Antibody Fv mutants against a Chitinophaga Knr4/Smi1-like domain

Target, a Knr4/Smi1-like domain-containing protein from Chitinophaga: MSNWTDDMIDYWRGRQVLLNEGTLIEMIAETESLICYRFPGDFKELYLQADGFATPGEADWPFCMWSLERITSEYLAHPTTDFIGFGEWIDTRTVIGFLKWKSGVYFQKQPQIAVAGTFRESLERMIDNEGQLQEES

Starting Fv, with VH and VL each numbered sequentially: VH: EVQLVESGGGLVQPDGSLRLSCAVSGYSNIFALRLNWIRQAPGKGLEWVASVLGPDLINYNPSVKGRITISRDDSKNTFYLQMNSLRAEDTAVYYCARSEVFGYRHGMDVWGQGTLVTVSS VL: DIQLTQSPSSLSASVGDRVTITCRASQSITSKSRKFLNWYQQKPGKAPKLLIYAADKLQSGVPSRFSGSGSGTDFTLTISSLQPEDFATYYCQQYLSPPLTFGQGTKVEIK

Computed backbone of the complex, before any changes:
């Protein structure tokens, strides 16, 4: 019986996305300390299986999910921000992520309206929409 | 380049206290630095003492827990090792050493020259 | 706690010799495909120097005569052709979990 992370990884591999090896719970804790944010459970479930995408610019999928290392380095460039990015669309460089004060997934430049209620939901909606995501109205 | 310089070593009586410093230079954001304290008694091997990453991920060797406290002052780019209730077996050269933010990829690749702590009456 | 045992504790060798040092962990220090073992060189009066990280990856600036191998509990440092500057003490170190631990060291001496 597969869980949603196995299905997600199988889908991405079918789109010729190369994935990093999964991380360790200790490395998630190190990241959380550095960014002062506790990731949601569904995020941790996926990153234990795959630490983001290994090869940016894959022709079959327009979104790049970041490794914990990149999530950290992007945050540390502006460490007082309340936004934690986890990925971007390659062509537009549009970033989505979490806010420290509210649940859900948000575009970096439009933090007023959630684009999905959970990390998992944001990824599932991308699959349903050929790798695109729209704000909820 | 990143450089580490330890200071604060010296002669101290048993049950005394001493604070070691590790000054970091050549690094724009020491918040992203994992700092380790390693000691080596004369003629002996290496022993890990403590590590810190970020504001609050601190680990101590159980052999020194309760007697040793690691801290940092980001405004001075300096890490500290506060040592209390010192004993003769704490006599060692104390090194600070950095490792990369994600420790599963790198070892301790930059070391200071060490500072000697001697505990004797 | 993860204990590391190095073998031999000391050895004598000549310039040009192939030297092999082993490190055995009390439990596996491989997780997923990652290997949490480092090798350091230390000369008298000096700080240790990182040679190998992740069991088999050569640190920048380290000569290619040094190599590492192994997985699970058994790891090896090899010096393919010993040079005069290689006479030193060598330590393995695990970083899978705290407390971080070192092997007891292997002293490589001039024969």
């Amino acid at each position: 019986m597969s869980n949603w992370t196995d299905d997600m990884i199988d889908y991405w591999r079918g789109r010729q996305v190369l994935l990093n090896e999964g991380t360790l719970i200790e490395m998630i804790a190190e990241t959380e300390s550095l960014i002062c944010y506790r990731f949601p459970g569904d995020f941790k479930e996926l990153y234990l299986q795959a630490d983001g995408f290994a090869t940016p610019g894959e022709a079959d999928w327009p979104f790049c999910m970041w490794s914990l290392e990149r999530i950290t380095s992007e945050y540390l460039a502006h460490p007082t921000t309340d936004f934690i990015g986890f990925g971007e669309w390659i062509d537009t460089r549009t970033v989505i992520g979490f806010l420290k004060w509210k649940s859900g997934v948000y575009f970096q430049k439009q933090p007023q309206i959630a684009v999905a209620g959970t990390f998992r939901e944001s990824l599932e909606r991308m699959i349903d929409n050929e790798g695109q995501l729209q704000e909820e109205s | 380049e990143v450089q580490l310089v330890e200071s604060g070593g010296g002669l101290v009586q048993p049950d005394g206290s001493l604070r070691l410093s590790c000054a970091v230079s050549g690094y724009s954001n020491i918040f992203a630095l994992r700092l380790n304290w390693i000691r080596q008694a004369p003629g002996k091997g290496l022993e890990w003492v403590a590590s810190v990453l970020g504001p609050d991920l601190i680990n101590y060797n159980p052999s020194v827990k309760g007697r040793i406290t690691i801290s940092r002052d980001d405004s001075k780019n300096t890490f500290y090792l506060q040592m209390n209730s010192l004993r003769a077996e704490d006599t060692a050269v104390y090194y600070c050493a950095r490792s990369e933010v994600f420790g599963y990829r790198h070892g301790m690749d930059v070391w200071g020259q060490g500072t000697l702590v001697t505990v004797s009456s | 706690d993860i204990q590391l045992t190095q073998s031999p504790s000391s050895l004598s060798a000549s310039v040009g010799d192939r030297v092999t040092i082993t490190c055995r962990a009390s439990q596996s220090i491989t997780s997923k495909s990652r290997k949490f073992l480092n090798w350091y060189q230390q000369k008298p009066g000096k700080a240790p120097k990182l040679l190998i990280y992740a069991a088999d990856k050569l640190q920048s600036g380290v000569p290619s005569r040094f190599s590492g191998s192994g997985s699970g509990t058994d790891f090896t440092l090899t010096i393919s052709s010993l040079q005069p500057e290689d006479f030193a003490t060598y330590y393995c170190q695990q970083y899978l979990s705290p407390p971080l631990t070192f092997g007891q060291g292997t002293k490589v001496e001039i024969k």

All structures and outcomes here are computed predictions, and none is an experimental measurement.

The first mutant combines VH V101P in CDR-H3 with VL S31Q in CDR-L1. The starting Fv has no reliable placement on the target, so the old contacts are unknown. Predicted affinity is higher, and this becomes the baseline. VH P101 rests against target L34, while VL Q31 grazes target L24. Proline may stiffen the loop beside a hydrophobic patch, though either mutation could be responsible.

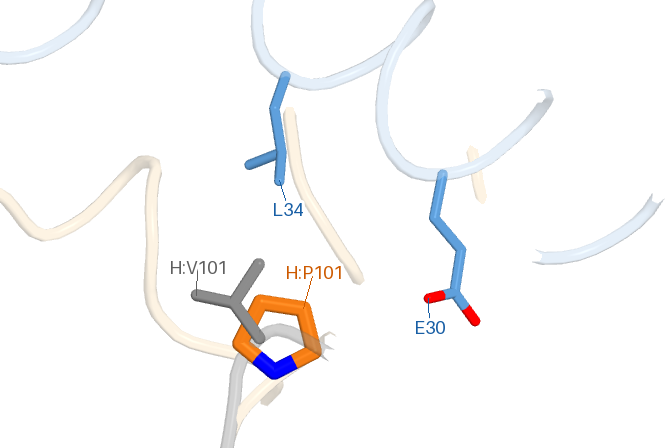
VH V101P near target E30 and L34, with the old side chain gray, the new one orange and target residues blue. Throughout, dashed lines are the polar contacts of just the one model drawn; the description keeps to bonds found in a majority of the models.

Next come VH R34H, L57F and P101I with VL S33D. VH R34 forms a salt bridge with target E30, VH L57 lies against target E30 and S33, and VH P101 meets target L34. VL S33 hydrogen-bonds to target E21. The mutant is predicted to bind far worse and cannot be placed reliably. Losing one charge pair while putting aspartate beside a glutamate plausibly contributes.

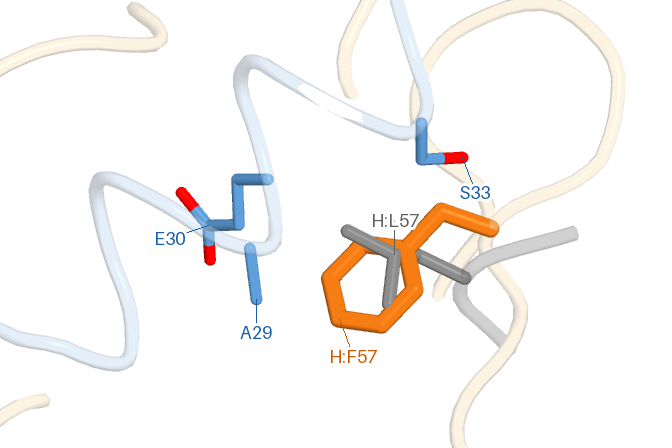
VH L57F with target A29, E30 and S33.

VH A32N, L53Y and G54T are tried with VL S33G. VH A32 grazes target L34 and L76, VH L53 covers target E30 and L34, VH G54 skims target S33, and VL S33 bonds to target E21. This set ranks far lower. Its binding mode is uncertain; larger residues may crowd the target helix, and glycine lacks the serine hydroxyl.

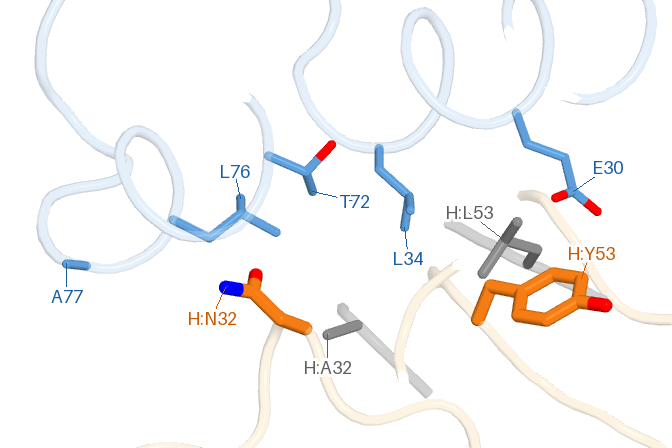
VH L53Y and A32N with target E30, L34, T72, L76 and A77.

VH F102N and VL F36Y alter two phenylalanines, the first against target L34, E69 and T72, the second against target L24. The pair comes out far behind in the prediction, with no dependable pose. Both mutations add polarity beside a target leucine, which may weaken hydrophobic packing.

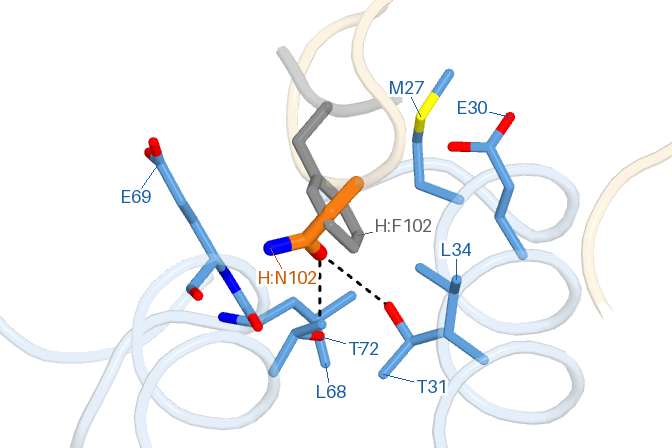
VH F102N among target M27, E30, L34, E69 and T72.

VH R34Y replaces the arginine paired with target E30, and VH P55A replaces a CDR-H2 proline lightly touching target S33 and C36. Together they are predicted to improve binding greatly, giving a new baseline. VH Y34 packs against target E30. VH A55 makes a backbone-to-backbone hydrogen bond with target S33, and the backbones of VH D56 and L57 also gain bonds to that serine. VH L57 shifts its packing from target S33 to A29. Alanine has the backbone NH that proline lacks, which probably helps the loop grip the helix, although the tyrosine may share the credit.

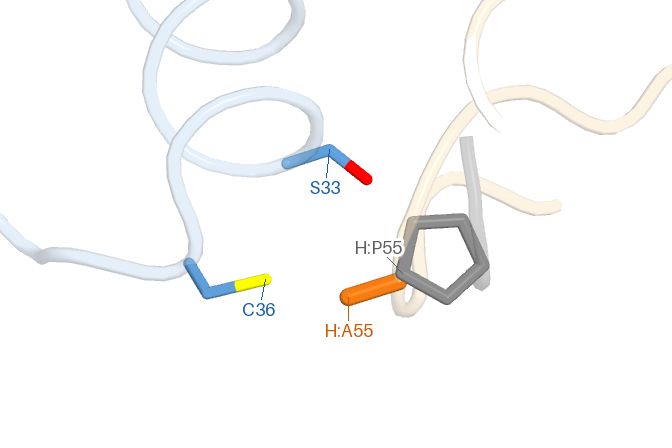
VH P55A beside target S33 and C36.

VH A55T and P101H change the alanine bonded to target S33 and the proline against target L34. Predicted affinity is lower. VH T55 keeps the backbone bonds, adds another bond to target S33 and reaches target C36, but VH H101 only brushes target E30 and L34. Poorer packing at VH 101 may outweigh the additions.

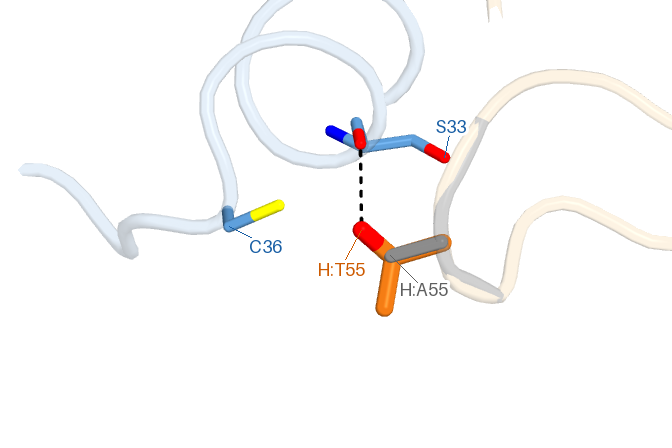
VH A55T beside target S33 and C36.

Another mutant joins VH F31L and Y104W with VL S33A and S97G. VH F31 packs against target L34, VL S33 bonds to target E21, and VH Y104 and VL S97 graze target M27 and E26 respectively. It is predicted to bind much worse. VH W104 lies against target M27 and E69, but VH L31 hardly reaches the target and both new VL residues lose contact. The salt bridge from VL R34 to target E21 also disappears, suggesting that CDR-L1 has lost an anchor.

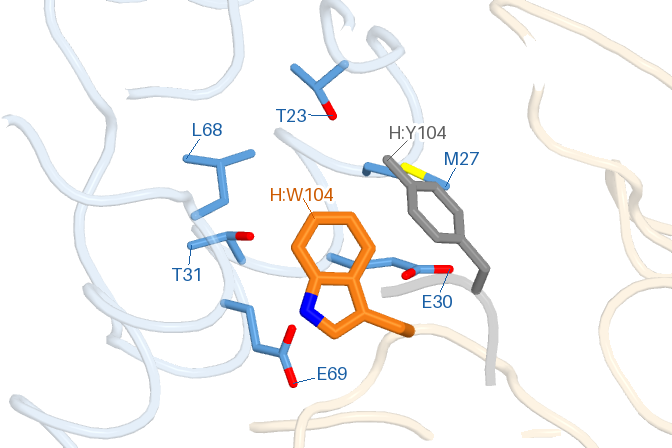
VH Y104W with target T23, M27, E30 and E69, the old binder laid onto the new pose.

VH L53P and D56Q both fall in CDR-H2. Each old residue hydrogen-bonds to target S33; the leucine also covers target E30 and L34, and the aspartate pairs with target R38. The mutant ranks far lower and has no trustworthy placement. Proline may distort the loop, while glutamine gives up the charge.

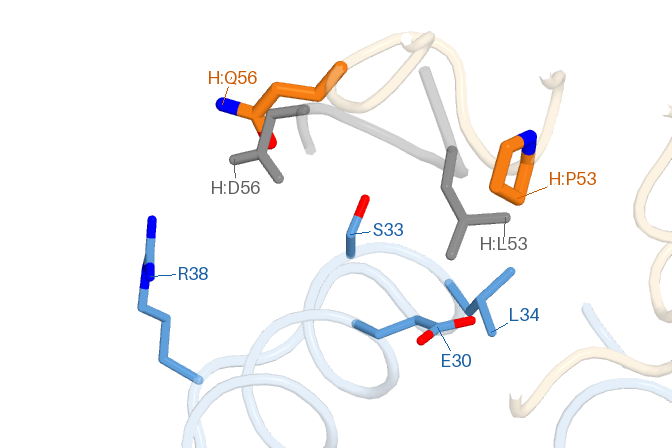
VH L53P and D56Q with target E30, S33, L34 and R38.

VH A32V, S99R and G103P are combined with VL F36L. VH A32 brushes target L34 and L76, VH S99 makes no lasting contact, VH G103 skims target M27, and VL F36 rests on target L24. The combination comes out ahead in the prediction and becomes the baseline. VH V32 now packs against both leucines, and VH R99 forms a salt bridge with target E30 as VH H106 loses its bond there. VH P103 stays off the target, and VL L36 only grazes target L24, which VL R34 now packs against. Better hydrophobic filling and the charge pair are plausible causes, though neither is isolated.

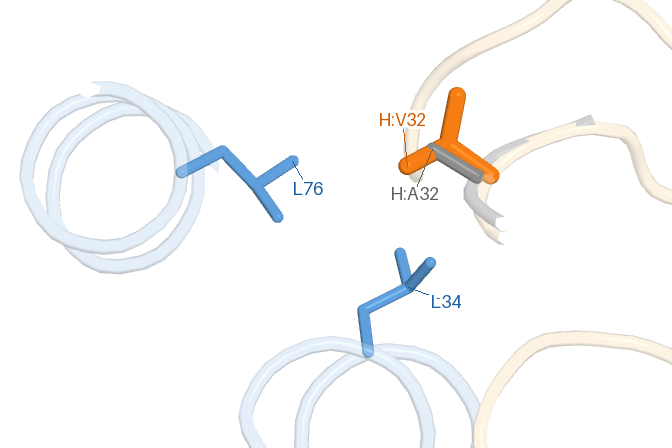
VH A32V facing target L34 and L76.

VH A55W and VL P98Y replace the alanine bonded to target S33 and a CDR-L3 proline brushing target E26. They are predicted to impair binding. VH W55 keeps the backbone bonds and adds packing on target S33 and C36, while VL Y98 makes no stable contact. The contacts do not explain the loss well; proline may help shape CDR-L3.

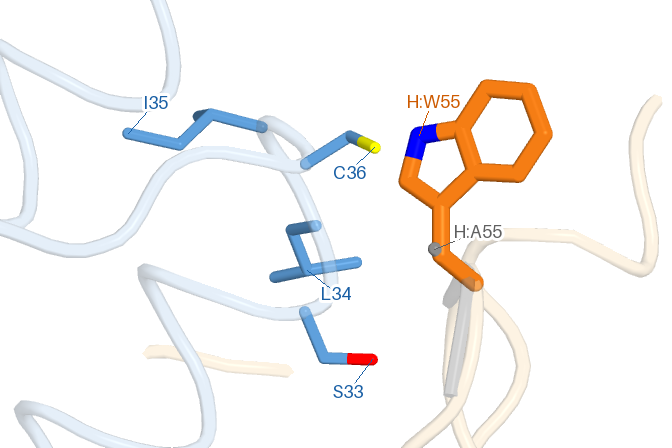
VH A55W with target S33, L34, I35 and C36.

VH Y34F and D56F affect the ring against target E30 and the aspartate bonded to target S33 and R38. Predicted affinity is about unchanged, and the baseline stays. VH F34 keeps its packing, suggesting the hydroxyl is dispensable. VH F56 spreads over target E32, S33, C36, Y37 and R38, perhaps offsetting the lost salt bridge and the packing lost by VH F31, V32 and L57.

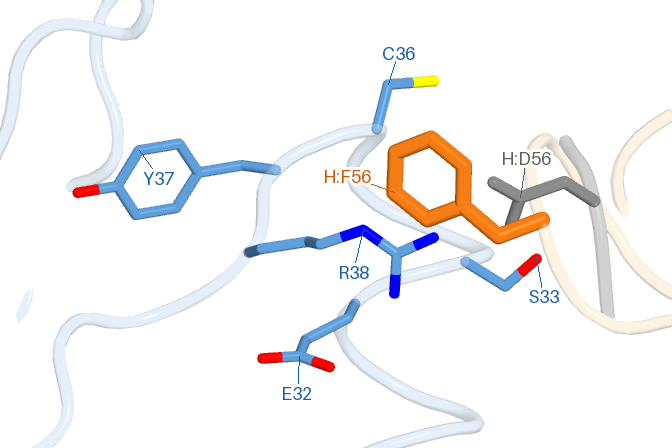
VH D56F with target E32, S33, C36, Y37 and R38.

VH Y34I and VL S33E change the ring against target E30 and the serine bonded to target E21. This mutant is predicted to bind far worse. VH I34 scarcely reaches target E30, and VH A55 loses its bonds to target S33. VL E33 keeps only the backbone hydrogen bond and lies against target E21, whose salt bridge with VL R34 vanishes. Like-charge repulsion and the missing ring may both matter.

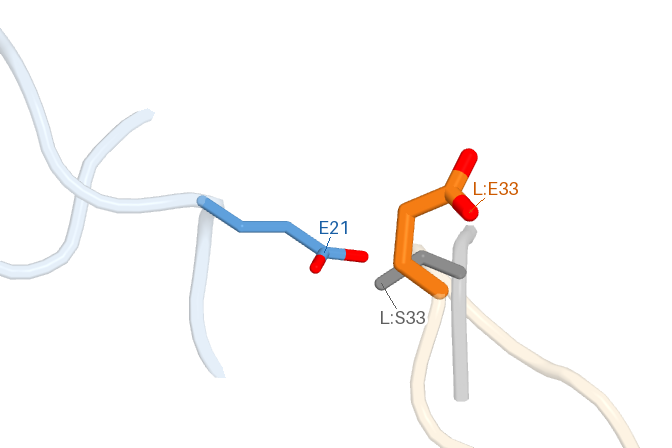
VL S33E beside target E21.

VH F31G and D56Y replace the phenylalanine on target L34 and the aspartate bonded to target S33 and R38. The result ranks much lower. VH G31 loses contact, and VH V32 leaves target L76. VH Y56 covers the same surface as phenylalanine did and adds a bond to the target C36 backbone. Since a ring at VH 56 was tolerated earlier, F31G is the likelier cause.

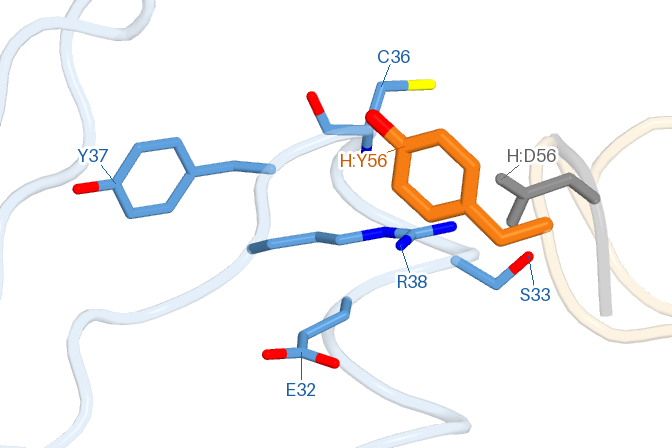
VH D56Y with target E32, S33, C36, Y37 and R38.

VH G54A and A55S alter a glycine skimming target S33 and L34 and the alanine bonded to target S33. Predicted affinity is far lower. VH A54 presses on target S33, VH S55 loses contact, and VH L53, D56 and L57 all lose their backbone bonds to that serine. Larger residues at VH 55 preserved its bonds, so the methyl added at VH 54 probably displaces the loop.

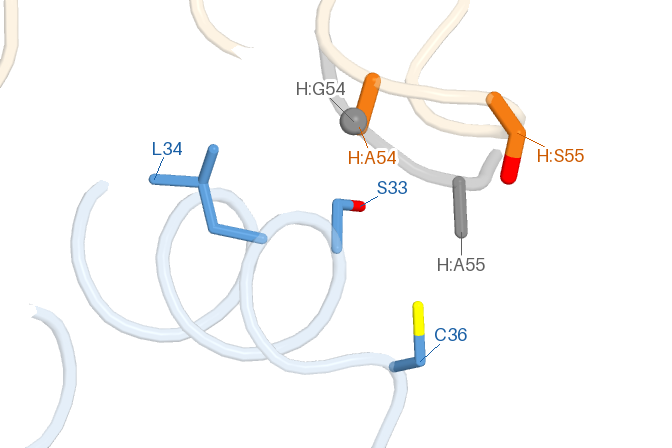
VH G54A and A55S with target S33, L34 and C36.

VH Y34V and G54S replace the ring against target E30 and the glycine beside target S33 and L34. The pair comes out far behind in the prediction. No reliable pose emerges, consistent with a need for a ring at VH 34, a lack of room at VH 54, or both.

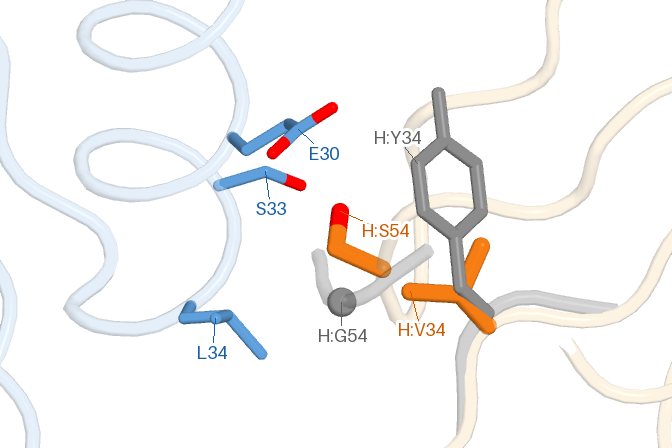
VH G54S and Y34V with target E30, S33 and L34, the mutant laid onto the earlier design's pose.

VH L57H, P103G and Y104H accompany VL K32I. VH L57 contacts target A29, E30 and S33, VH P103 has no lasting contact, and VH Y104 rests on target M27. VL K32 lies along target E21 and bonds to the target L48 backbone. The mutant is predicted to bind worse. VH H57 keeps the leucine's contacts and adds a bond to target E26, but the other three new residues stay off the target. Lost methionine packing and the missing lysine probably outweigh that gain.

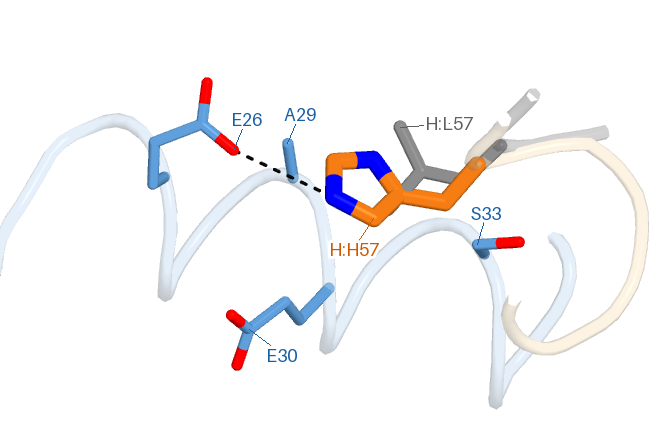
VH L57H with target E26, A29, E30 and S33.

VH L53Q and VL P98S change the leucine against target E30, S33 and L34 and the proline brushing target E26. They are predicted to impair binding severely. VH Q53 retains the contacts and adds a hydrogen bond to target E30, while VL S98 loses touch. The contacts alone do not explain so large a drop; burying an amide or loosening CDR-L3 may be costly.

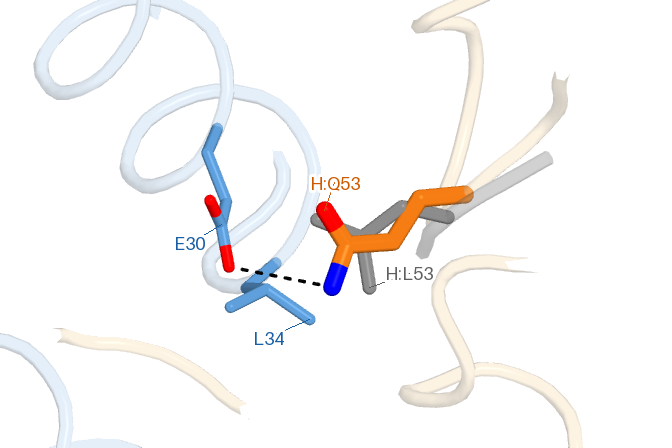
VH L53Q with target E30 and L34.

The best design carries VH A32V, R34Y, P55A, S99R, V101P and G103P with VL S31Q and F36L. It ranks far higher than the starting Fv, and its modelled interface is confident.

Final Fv: VH: EVQLVESGGGLVQPDGSLRLSCAVSGYSNIFVLYLNWIRQAPGKGLEWVASVLGADLINYNPSVKGRITISRDDSKNTFYLQMNSLRAEDTAVYYCARREPFPYRHGMDVWGQGTLVTVSS VL: DIQLTQSPSSLSASVGDRVTITCRASQSITQKSRKLLNWYQQKPGKAPKLLIYAADKLQSGVPSRFSGSGSGTDFTLTISSLQPEDFATYYCQQYLSPPLTFGQGTKVEIK

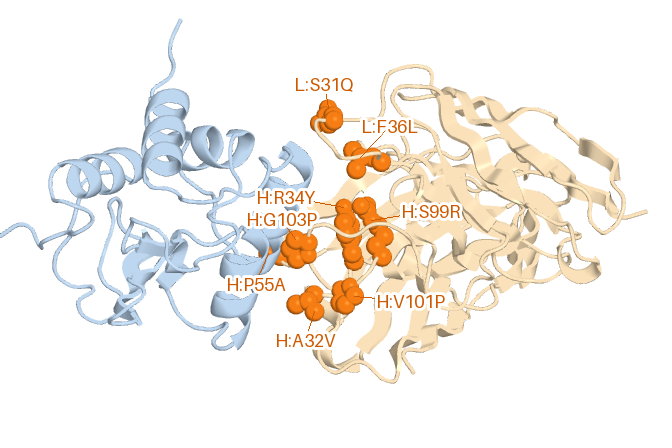
The final complex, with the target pale blue, the binder pale orange and side chains that differ from the start as orange spheres.

The predictions favor a binder that grips target S33 with the CDR-H2 backbone, with glycine at VH 54 and alanine at VH 55. They favor hydrophobic VH F31, V32 and L53 around target L34, with the valine reaching target L76. Target E30 suits an aromatic ring at VH 34, packing from VH L57 and a positive partner at VH 99. Aspartate at VH 56 pairs with target R38, though phenylalanine appears tolerated. VH Y104 covers target M27, while VL K32, S33 and R34 surround target E21 with positive charge and hydrogen bonds.

The predictions argue against any side chain at VH 54, proline in the serine-binding loop, small or polar replacements for the hydrophobic residues, and substitutions at VL S33, including acidic ones. Most of these preferences are inferred from combined mutations, and extra contacts alone often fail to raise predicted affinity.